The target was a plasmid stabilization protein from Bacillota. Its site comprised a helical surface, the loop that follows it and a short piece of strand.

Target sequence: MKYSVIRTDKFNDQLTDIILYINATFSKKEAIEYLDFLEIQINNLSEFLYIGVVPSYQPIAKQGYRALVCKQNIIFYKVNEEKKEIVLHIIVSSKKNYLYMI

The binder was a nanobody of 122 residues, with starting sequence: QVQLVESGGGLVQAGGSLRLSCAASGRTDRINLMGWFRQAPGKERDIVAAILVINDGTYYADSVKGRFTISRDNAKNTVYLQMNSLKPEDTAVYYCNAKVAGPTIGGQYDSWGQGTQVTVSS

Computed backbone of the complex, before any changes:
Amino acid sequence: MKYSVIRTDKFNDQLTDIILYINATFSKKEAIEYLDFLEIQINNLSEFLYIGVVPSYQPIAKQGYRALVCKQNIIFYKVNEEKKEIVLHIIVSSKKNYLYMI
Amino acid sequence: QVQLVESGGGLVQAGGSLRLSCAASGRTDRINLMGWFRQAPGKERDIVAAILVINDGTYYADSVKGRFTISRDNAKNTVYLQMNSLKPEDTAVYYCNAKVAGPTIGGQYDSWGQGTQVTVSS
């Protein structure tokens, strides 16, 4: 059974920024390919809910966050089993201090 | 355009072990996830375990956690299922699965192997 995917406004803004950066810095082709890659990873989450890891930073782990590492980016998400939803909260660079972005 | 061939099934006593292998061929560069499903007679095909190609992240059904281990060869074309502490209720046909990138953004299709029988006697 696949869960519904809910994307926060913050997640959408961050994803848009990532894709626009790639388009401006590299190419439209590379931006579309990376978007395709990320969308595939998101679709796998809807079926394999807990395939992301528990974050090492305990305060966010205790809030129920999971982390899916996707090349240069990490998706932080929560599973809502009551509503059968996955909530994508943020997507950030794996090379940045993302603790302040949560 | 992805072909999957399972091997390693058989008959084993309860408490025993088996290792399943699944070799992928064809457009293996398009595979994003590989997994094992199983189907007992008269039942639907159920997920057992999955592994992500990008980061080797794994997923296990609750019924097999701690007993089964999915892994992938560095060659990236073969996935294994190590099955330990087998129980009679693990008896099923085990199917290898691959999720293969399709032409649309985020789109995937499933490819399936022919299945391999695992029988666990009490």
């Amino acid at each position: 059974m696949k869960y519904s995917v809910i994307r926060t406004d913050k997640f959408n803004d961050q994803l848009t920024d990532i894709i626009l950066y790639i388009n401006a810095t590299f190419s439209k082709k590379e931006a579309i390919e990376y978007l395709d890659f990320l969308e595939i990873q998101i679709n796998n989450l809807s079926e394999f809910l807990y395939i992301g890891v528990v974050p090492s930073y305990q305060p966010i782990a205790k809030q129920g966050y999971r982390a899916l590492v996707c090349k240069q980016n990490i998706i932080f998400y929560k599973v809502n089993e009551e509503k059968k939803e996955i909530v994508l909260h943020i997507i950030v660079s794996s090379k940045k201090n993302y603790l302040y972005m949560i | 355009q992805v072909q999957l061939v399972e091997s390693g099934g058989g008959l084993v006593q309860a408490g025993g072990s088996l290792r399943l292998s699944c070799a992928a061929s064809g457009r293996t560069d398009r595979i994003n996830l590989m997994g094992w499903f199983r189907q007992a007679p008269g039942k639907e095909r159920d997920i057992v375990a999955a592994i992500l190609v990008i980061n080797d992240g794994t997923y296990y059904a609750d019924s097999v956690k701690g007993r089964f281990t999915i892994s992938r060869d560095n060659a990236k074309n073969t996935v294994y299922l190590q099955m330990n502490s087998l129980k009679p209720e693990d008896t099923a046909v085990y199917y290898c699965n691959a999720k293969v990138a399709g032409p649309t953004i985020g789109g995937q299709y499933d490819s399936w192997g022919q299945g391999t029988q695992v029988t666990v006697s009490s």

On the target, the helical surface ran from Ile32 to Glu47, the loop from Phe48 to Ile51, and the strand from Leu68 to Cys70. Residues are numbered sequentially along each chain, without an antibody scheme. All structures and binding changes were computed, not measured. Each round was compared with the baseline, the best design up to that point.

## Round 1

Honestly, the mutant with leucine 52 to valine and threonine 58 to valine looked like a large step backward in predicted binding. In CDR2, Val52 still packed against target Ile51, and position 58 remained peripheral. Binder Tyr59, however, lost its contact with that isoleucine, suggesting a subtly altered fit.

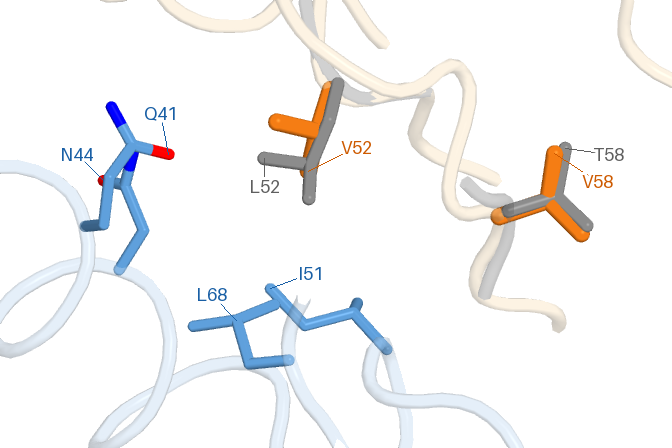
Leucine 52 and threonine 58 to valine near target Ile51 and Leu68, with old side chains gray, new ones orange and target residues blue. Each close-up shows one of several predicted models, with close polar atoms joined by dashes; the text follows the consensus of the predictions, so the two can differ.

## Round 2

The binder bearing leucine 33 to arginine and glycine 107 to tyrosine was predicted to engage the target far less tightly than the baseline. No reliable pose emerged. Leu33 in CDR1 had rested against target Asn44 and Phe48, while Gly107 in CDR3 had only grazed the helix. Charge beside the aromatic ring or bulk near the helix could have been responsible.

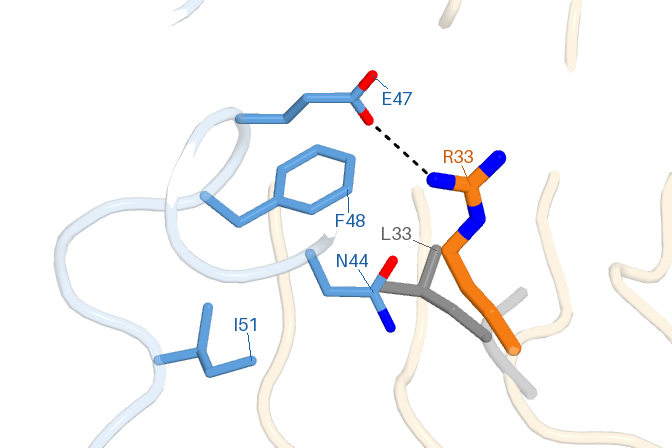
Leucine 33 to arginine near target Asn44 and Phe48.

## Round 3

For predicted binding, isoleucine 54 to leucine with lysine 99 to glycine was very harmful. The model could not place the binder confidently. Ile54 in CDR2 had touched target Phe37 and Lys71. Lys99 in CDR3 had formed a salt bridge with target Glu47 and lain against Phe48; glycine could do neither, making it the likelier culprit.

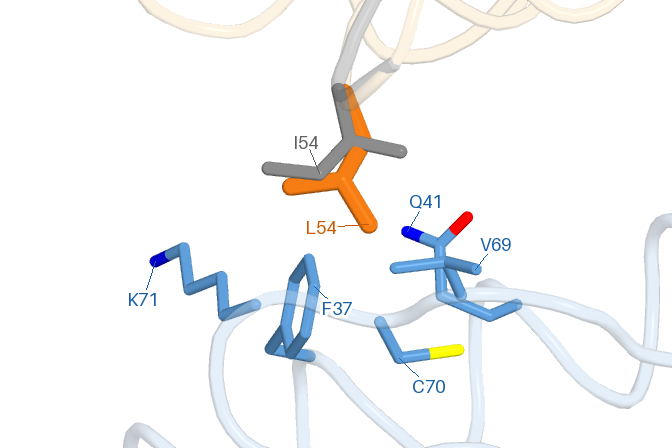
Isoleucine 54 to leucine, overlaid on the earlier pose, near target Phe37 and Lys71.

## Round 4

Benchmarked against the baseline, the tyrosine 59 to arginine variant ranked far lower for predicted binding. The tyrosine had covered target Phe48 and Ile51, whereas arginine reached only Phe48. Binder Asn55 also lost its hydrogen bond to the backbone of target Val69. A long, positive side chain apparently suited this loop poorly.

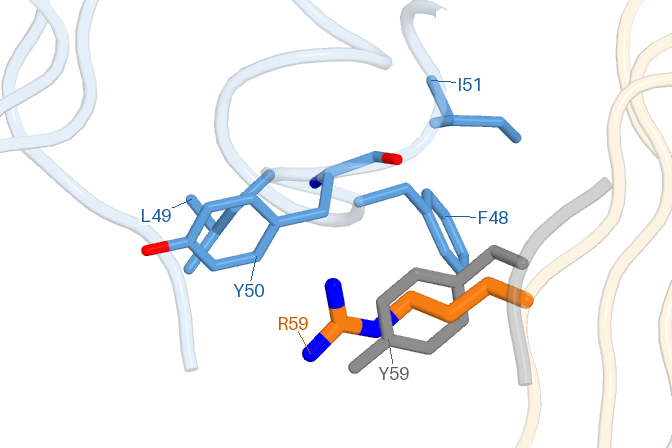
Tyrosine 59 to arginine beside target Phe48 through Ile51.

## Round 5

Versus the baseline, threonine 58 to aspartate with glycine 106 to leucine was modelled to bind much worse. The pose became uncertain. Thr58 had hardly touched the target, but the backbone of Gly106 in CDR3 had hydrogen-bonded to target Asp36 and Asn43. So close an approach may have left no room for leucine.

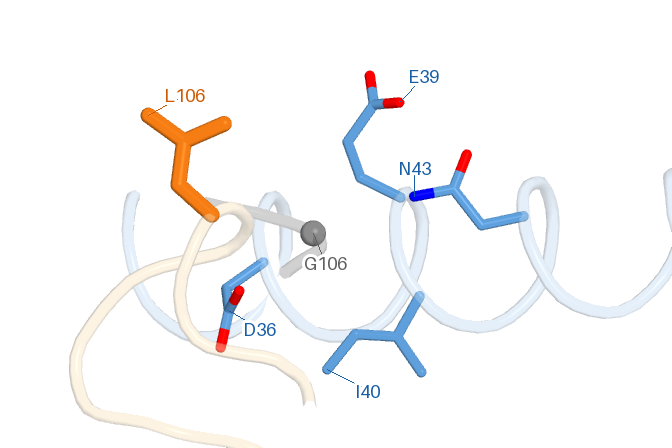
Glycine 106 to leucine, overlaid on the earlier pose, near target Asp36 and Asn43.

## Round 6

The glycine 106 to histidine variant was a far worse predicted binder than the baseline. This swap alone left no dependable pose. Although histidine can form hydrogen bonds, its ring probably kept the binder's backbone away from target Asp36 and Asn43.

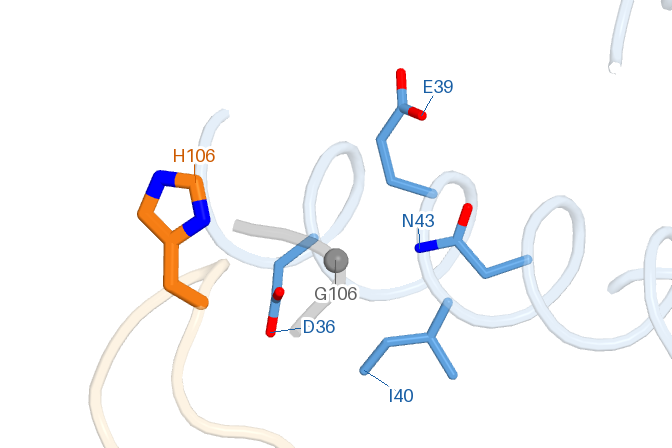
Glycine 106 to histidine, overlaid on the earlier pose, beside target Asp36, Glu39, Ile40 and Asn43.

## Round 7

The lysine 99 to asparagine mutant looked like a major setback in the prediction. No convincing complex was found. Short, neutral asparagine presumably lacked both the charge to pair with target Glu47 and the long carbon chain to lie against Phe48.

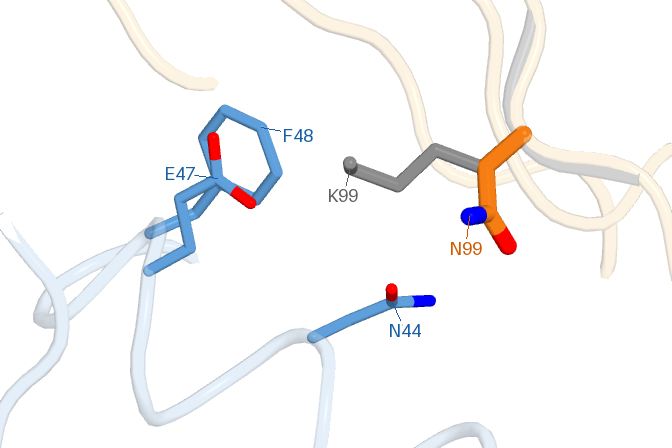
Lysine 99 to asparagine near target Glu47 and Phe48.

## Round 8

The binder bearing alanine 50 to leucine and glutamine 108 to glycine was expected to hold the target much less tightly than the baseline. Its placement was unresolved. Ala50 in CDR2 had sat against target Phe48, where leucine might have been crowded. Gln108 in CDR3 had packed against target Ile40 and hydrogen-bonded to Asn44. Removing that side chain could equally explain the loss.

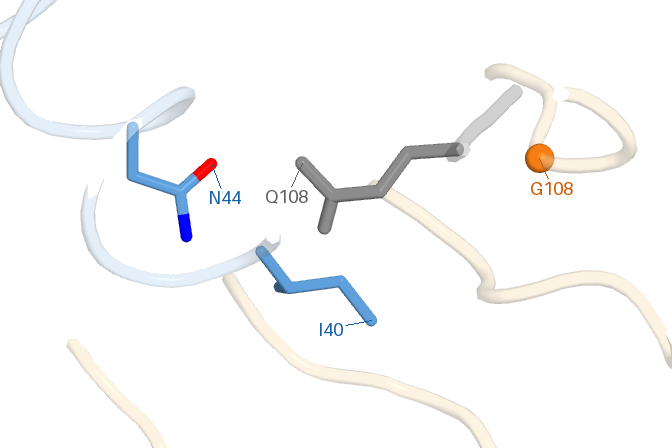
Glutamine 108 to glycine, overlaid on the earlier pose, near target Ile40 and Asn44.

## Round 9

For predicted binding, isoleucine 54 to phenylalanine with isoleucine 105 to phenylalanine was beneficial. Position 54 kept target Phe37 and exchanged Lys71 for Gln41 and Cys70. Position 105 in CDR3 kept target Leu35 and Asp36 and exchanged Glu39 for Ile32. The broad rings plausibly covered these partly nonpolar patches better, though their contributions were not separated. Both swaps entered the baseline.

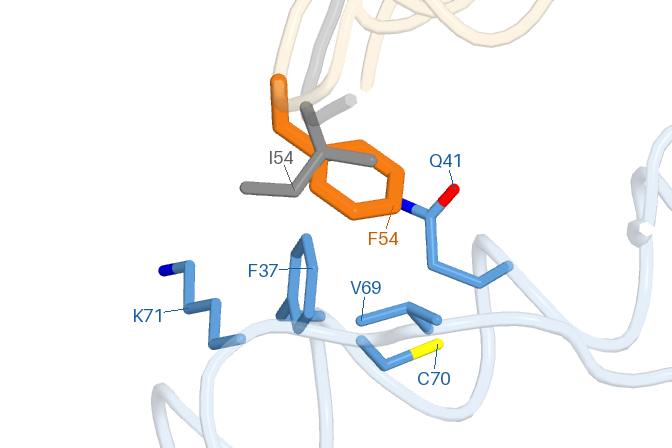
Isoleucine 54 to phenylalanine near target Phe37, Gln41 and Cys70.

## Round 10

Against the new baseline, the alanine 101 to proline variant ranked higher for predicted binding. Alanine had only brushed target Ile40; proline packed against it and may also have stiffened CDR3. Binder Asn32 traded its Ile40 contact for a hydrogen bond to target Gln41, and binder Phe105 picked up target Glu39. The gain came despite binder Phe54 losing target Cys70 and the binder's framework Phe37 losing target Phe48. Proline was carried forward.

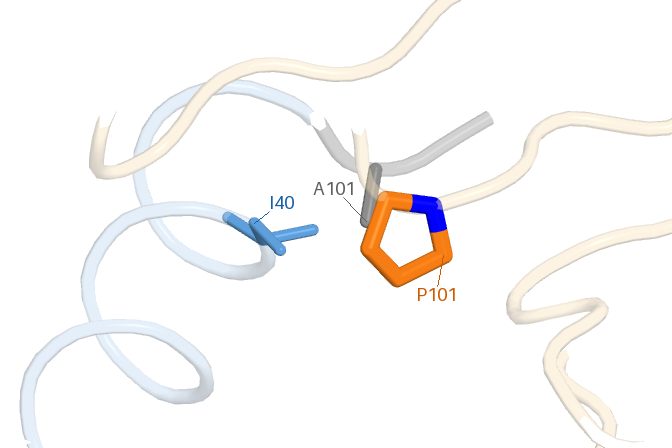
Alanine 101 to proline beside target Ile40.

## Round 11

Versus the baseline, glycine 57 to alanine with tyrosine 59 to aspartate was predicted to bind better. Position 57 still just skimmed target Ile51. Asp59 gave up the tyrosine's contact with target Phe48, kept Tyr50 and Ile51, and added hydrogen bonds to the backbone of Leu49 and Tyr50. Binder Phe37 also regained target Phe48. A carboxylate suits exposed backbone NH groups, which might explain the contrast with arginine, although Ala57 could have contributed. Both swaps were kept.

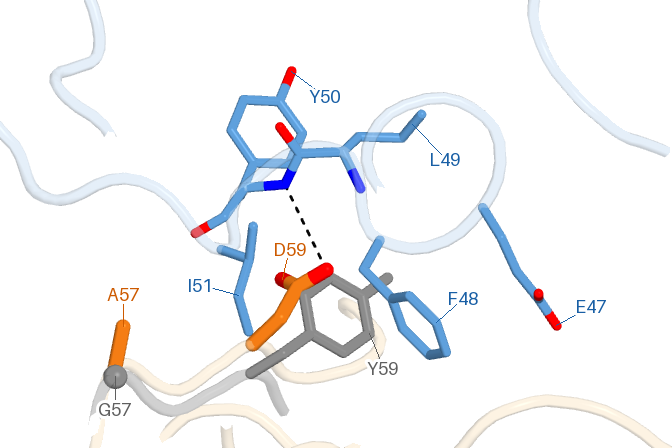
Tyrosine 59 to aspartate and glycine 57 to alanine beside target Glu47 through Ile51.

## Round 12

The variant with leucine 52 to glycine and threonine 58 to tryptophan was a much poorer predicted binder than the baseline. Glycine nearly abandoned the leucine's contact with target Ile51, and tryptophan remained marginal to Tyr50 and Ile51. The added bulk apparently did not replace the lost hydrophobic packing.

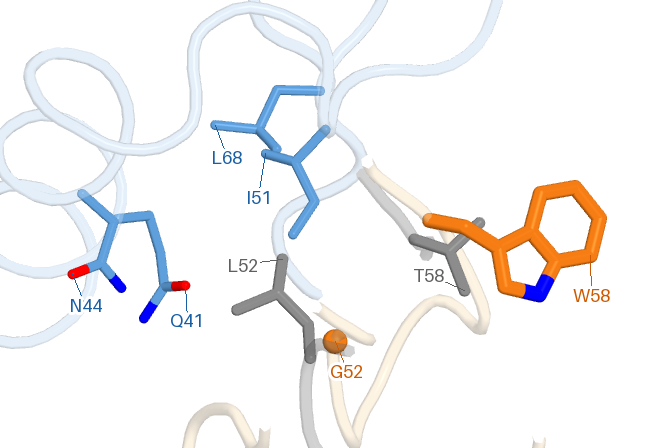
Leucine 52 to glycine and threonine 58 to tryptophan near target Ile51 and Leu68.

## Round 13

The mutant with asparagine 55 to aspartate and aspartate 59 to proline looked like a steep decline in modelled binding. Asp55 lost the hydrogen bond to target Val69, perhaps because it lacked asparagine's donor group. Pro59 touched only target Phe48, forfeiting the bonds to the loop backbone. Binder Asn32 and Pro101 also lost target Gln41 and Ile40, respectively, although Phe105 gained target Ile32.

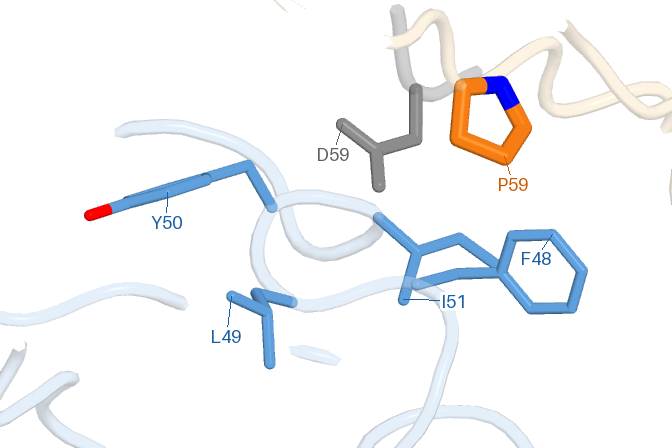
Aspartate 59 to proline beside target Phe48 through Ile51.

## Round 14

The binder bearing asparagine 55 to histidine and threonine 58 to serine was predicted to engage the target less tightly than the baseline. His55 touched target Val69 without hydrogen-bonding to its backbone, and Ser58 stayed peripheral. Binder Asp59 also lost its bond to target Leu49. Simple packing seemed a poor substitute for the asparagine's directed bond.

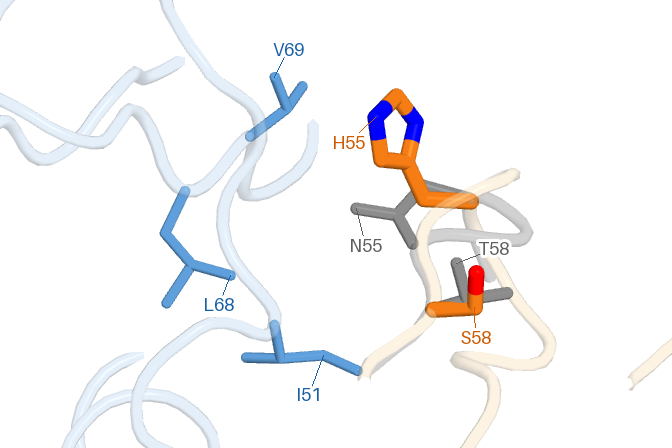
Asparagine 55 to histidine and threonine 58 to serine near target Ile51, Leu68 and Val69.

## Round 15

For computed binding, lysine 99 to isoleucine with glycine 106 to alanine was severely harmful. No trustworthy pose remained. Isoleucine could not form the salt bridge with target Glu47, and even a methyl group at 106 may have crowded the helix. Either swap might have sufficed.

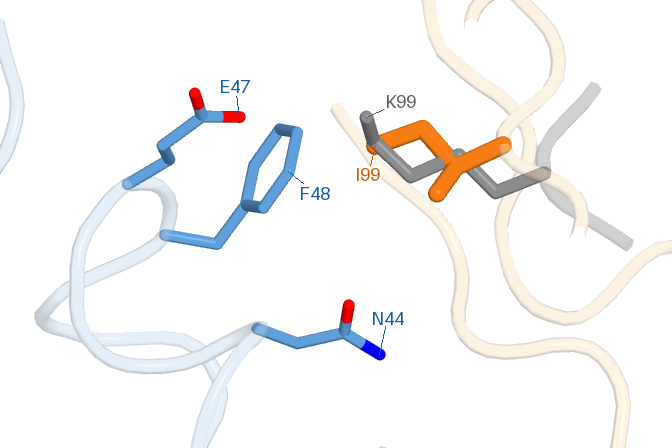
Lysine 99 to isoleucine near target Glu47 and Phe48.

## Round 16

Compared with the baseline, the variant with alanine 50 to histidine and leucine 52 to valine ranked far lower for predicted binding. The new residues still touched target Phe48 and Ile51, respectively. However, binder Phe37 lost target Phe48, and Asp59 lost its bonds to the target's loop backbone. The larger histidine or shorter valine may have unseated these neighbors.

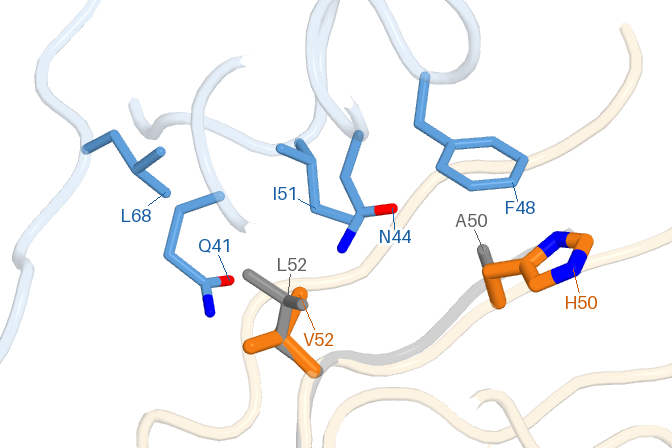
Leucine 52 to valine and alanine 50 to histidine near target Phe48 and Ile51.

## Round 17

Versus the baseline, glycine 106 to proline was expected to bind far worse. Proline touched target Glu39, but the backbone bonds to Asp36 and Asn43 disappeared. Its lack of a backbone NH and its restricted geometry offered a likely explanation.

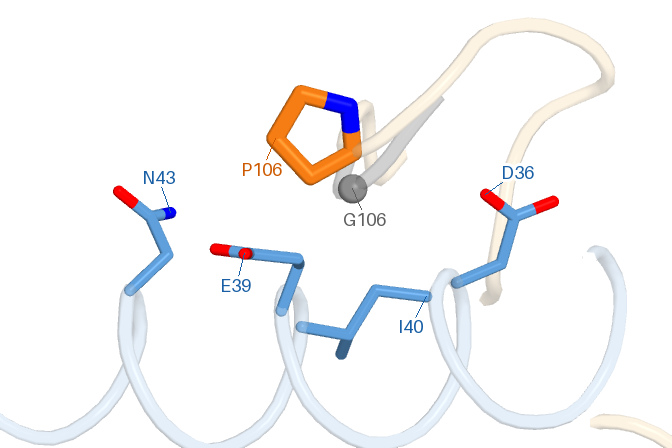
Glycine 106 to proline near target Asp36, Glu39 and Asn43.

## What the target favored

The best design came from round 11 and was predicted to bind far better than the start, with a confidently modelled interface. It carried Phe54, Ala57, Asp59, Pro101 and Phe105.

Final sequence: QVQLVESGGGLVQAGGSLRLSCAASGRTDRINLMGWFRQAPGKERDIVAAILVFNDATDYADSVKGRFTISRDNAKNTVYLQMNSLKPEDTAVYYCNAKVPGPTFGGQYDSWGQGTQVTVSS

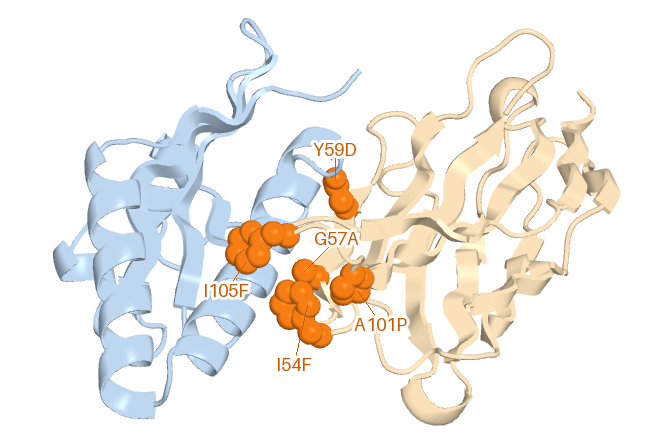
The final complex, with the target pale blue, the binder pale orange and the changed side chains as orange spheres.

Along the target's helical surface, the predictions favored glycine at binder position 106, bonding through its backbone to target Asp36 and Asn43, and a long, positive lysine at 99 facing target Glu47 and Phe48. They also favored proline at 101 against target Ile40 and, as a pair, aromatic rings at 54 and 105. Binder Asn32 and Gln108 supplied hydrogen bonds to target Gln41 and Asn44.

Around target Phe48 and Ile51, the preferred design kept nonpolar packing from binder Leu33, Phe37, Ile47, a small Ala50 and Leu52. Short polar side chains met the target's backbone: Asn55 at Val69, and Asp59, introduced with Ala57, at Leu49 and Tyr50.

The predictions argued most directly against replacing binder Gly106 or Lys99, or placing arginine at 59. Enlarging Ala50, shortening Leu52, putting proline at 59, or replacing Leu33, Asn55, Thr58, Gly107 or Gln108 also looked unfavorable, but only in paired swaps, so the cost of each remained uncertain.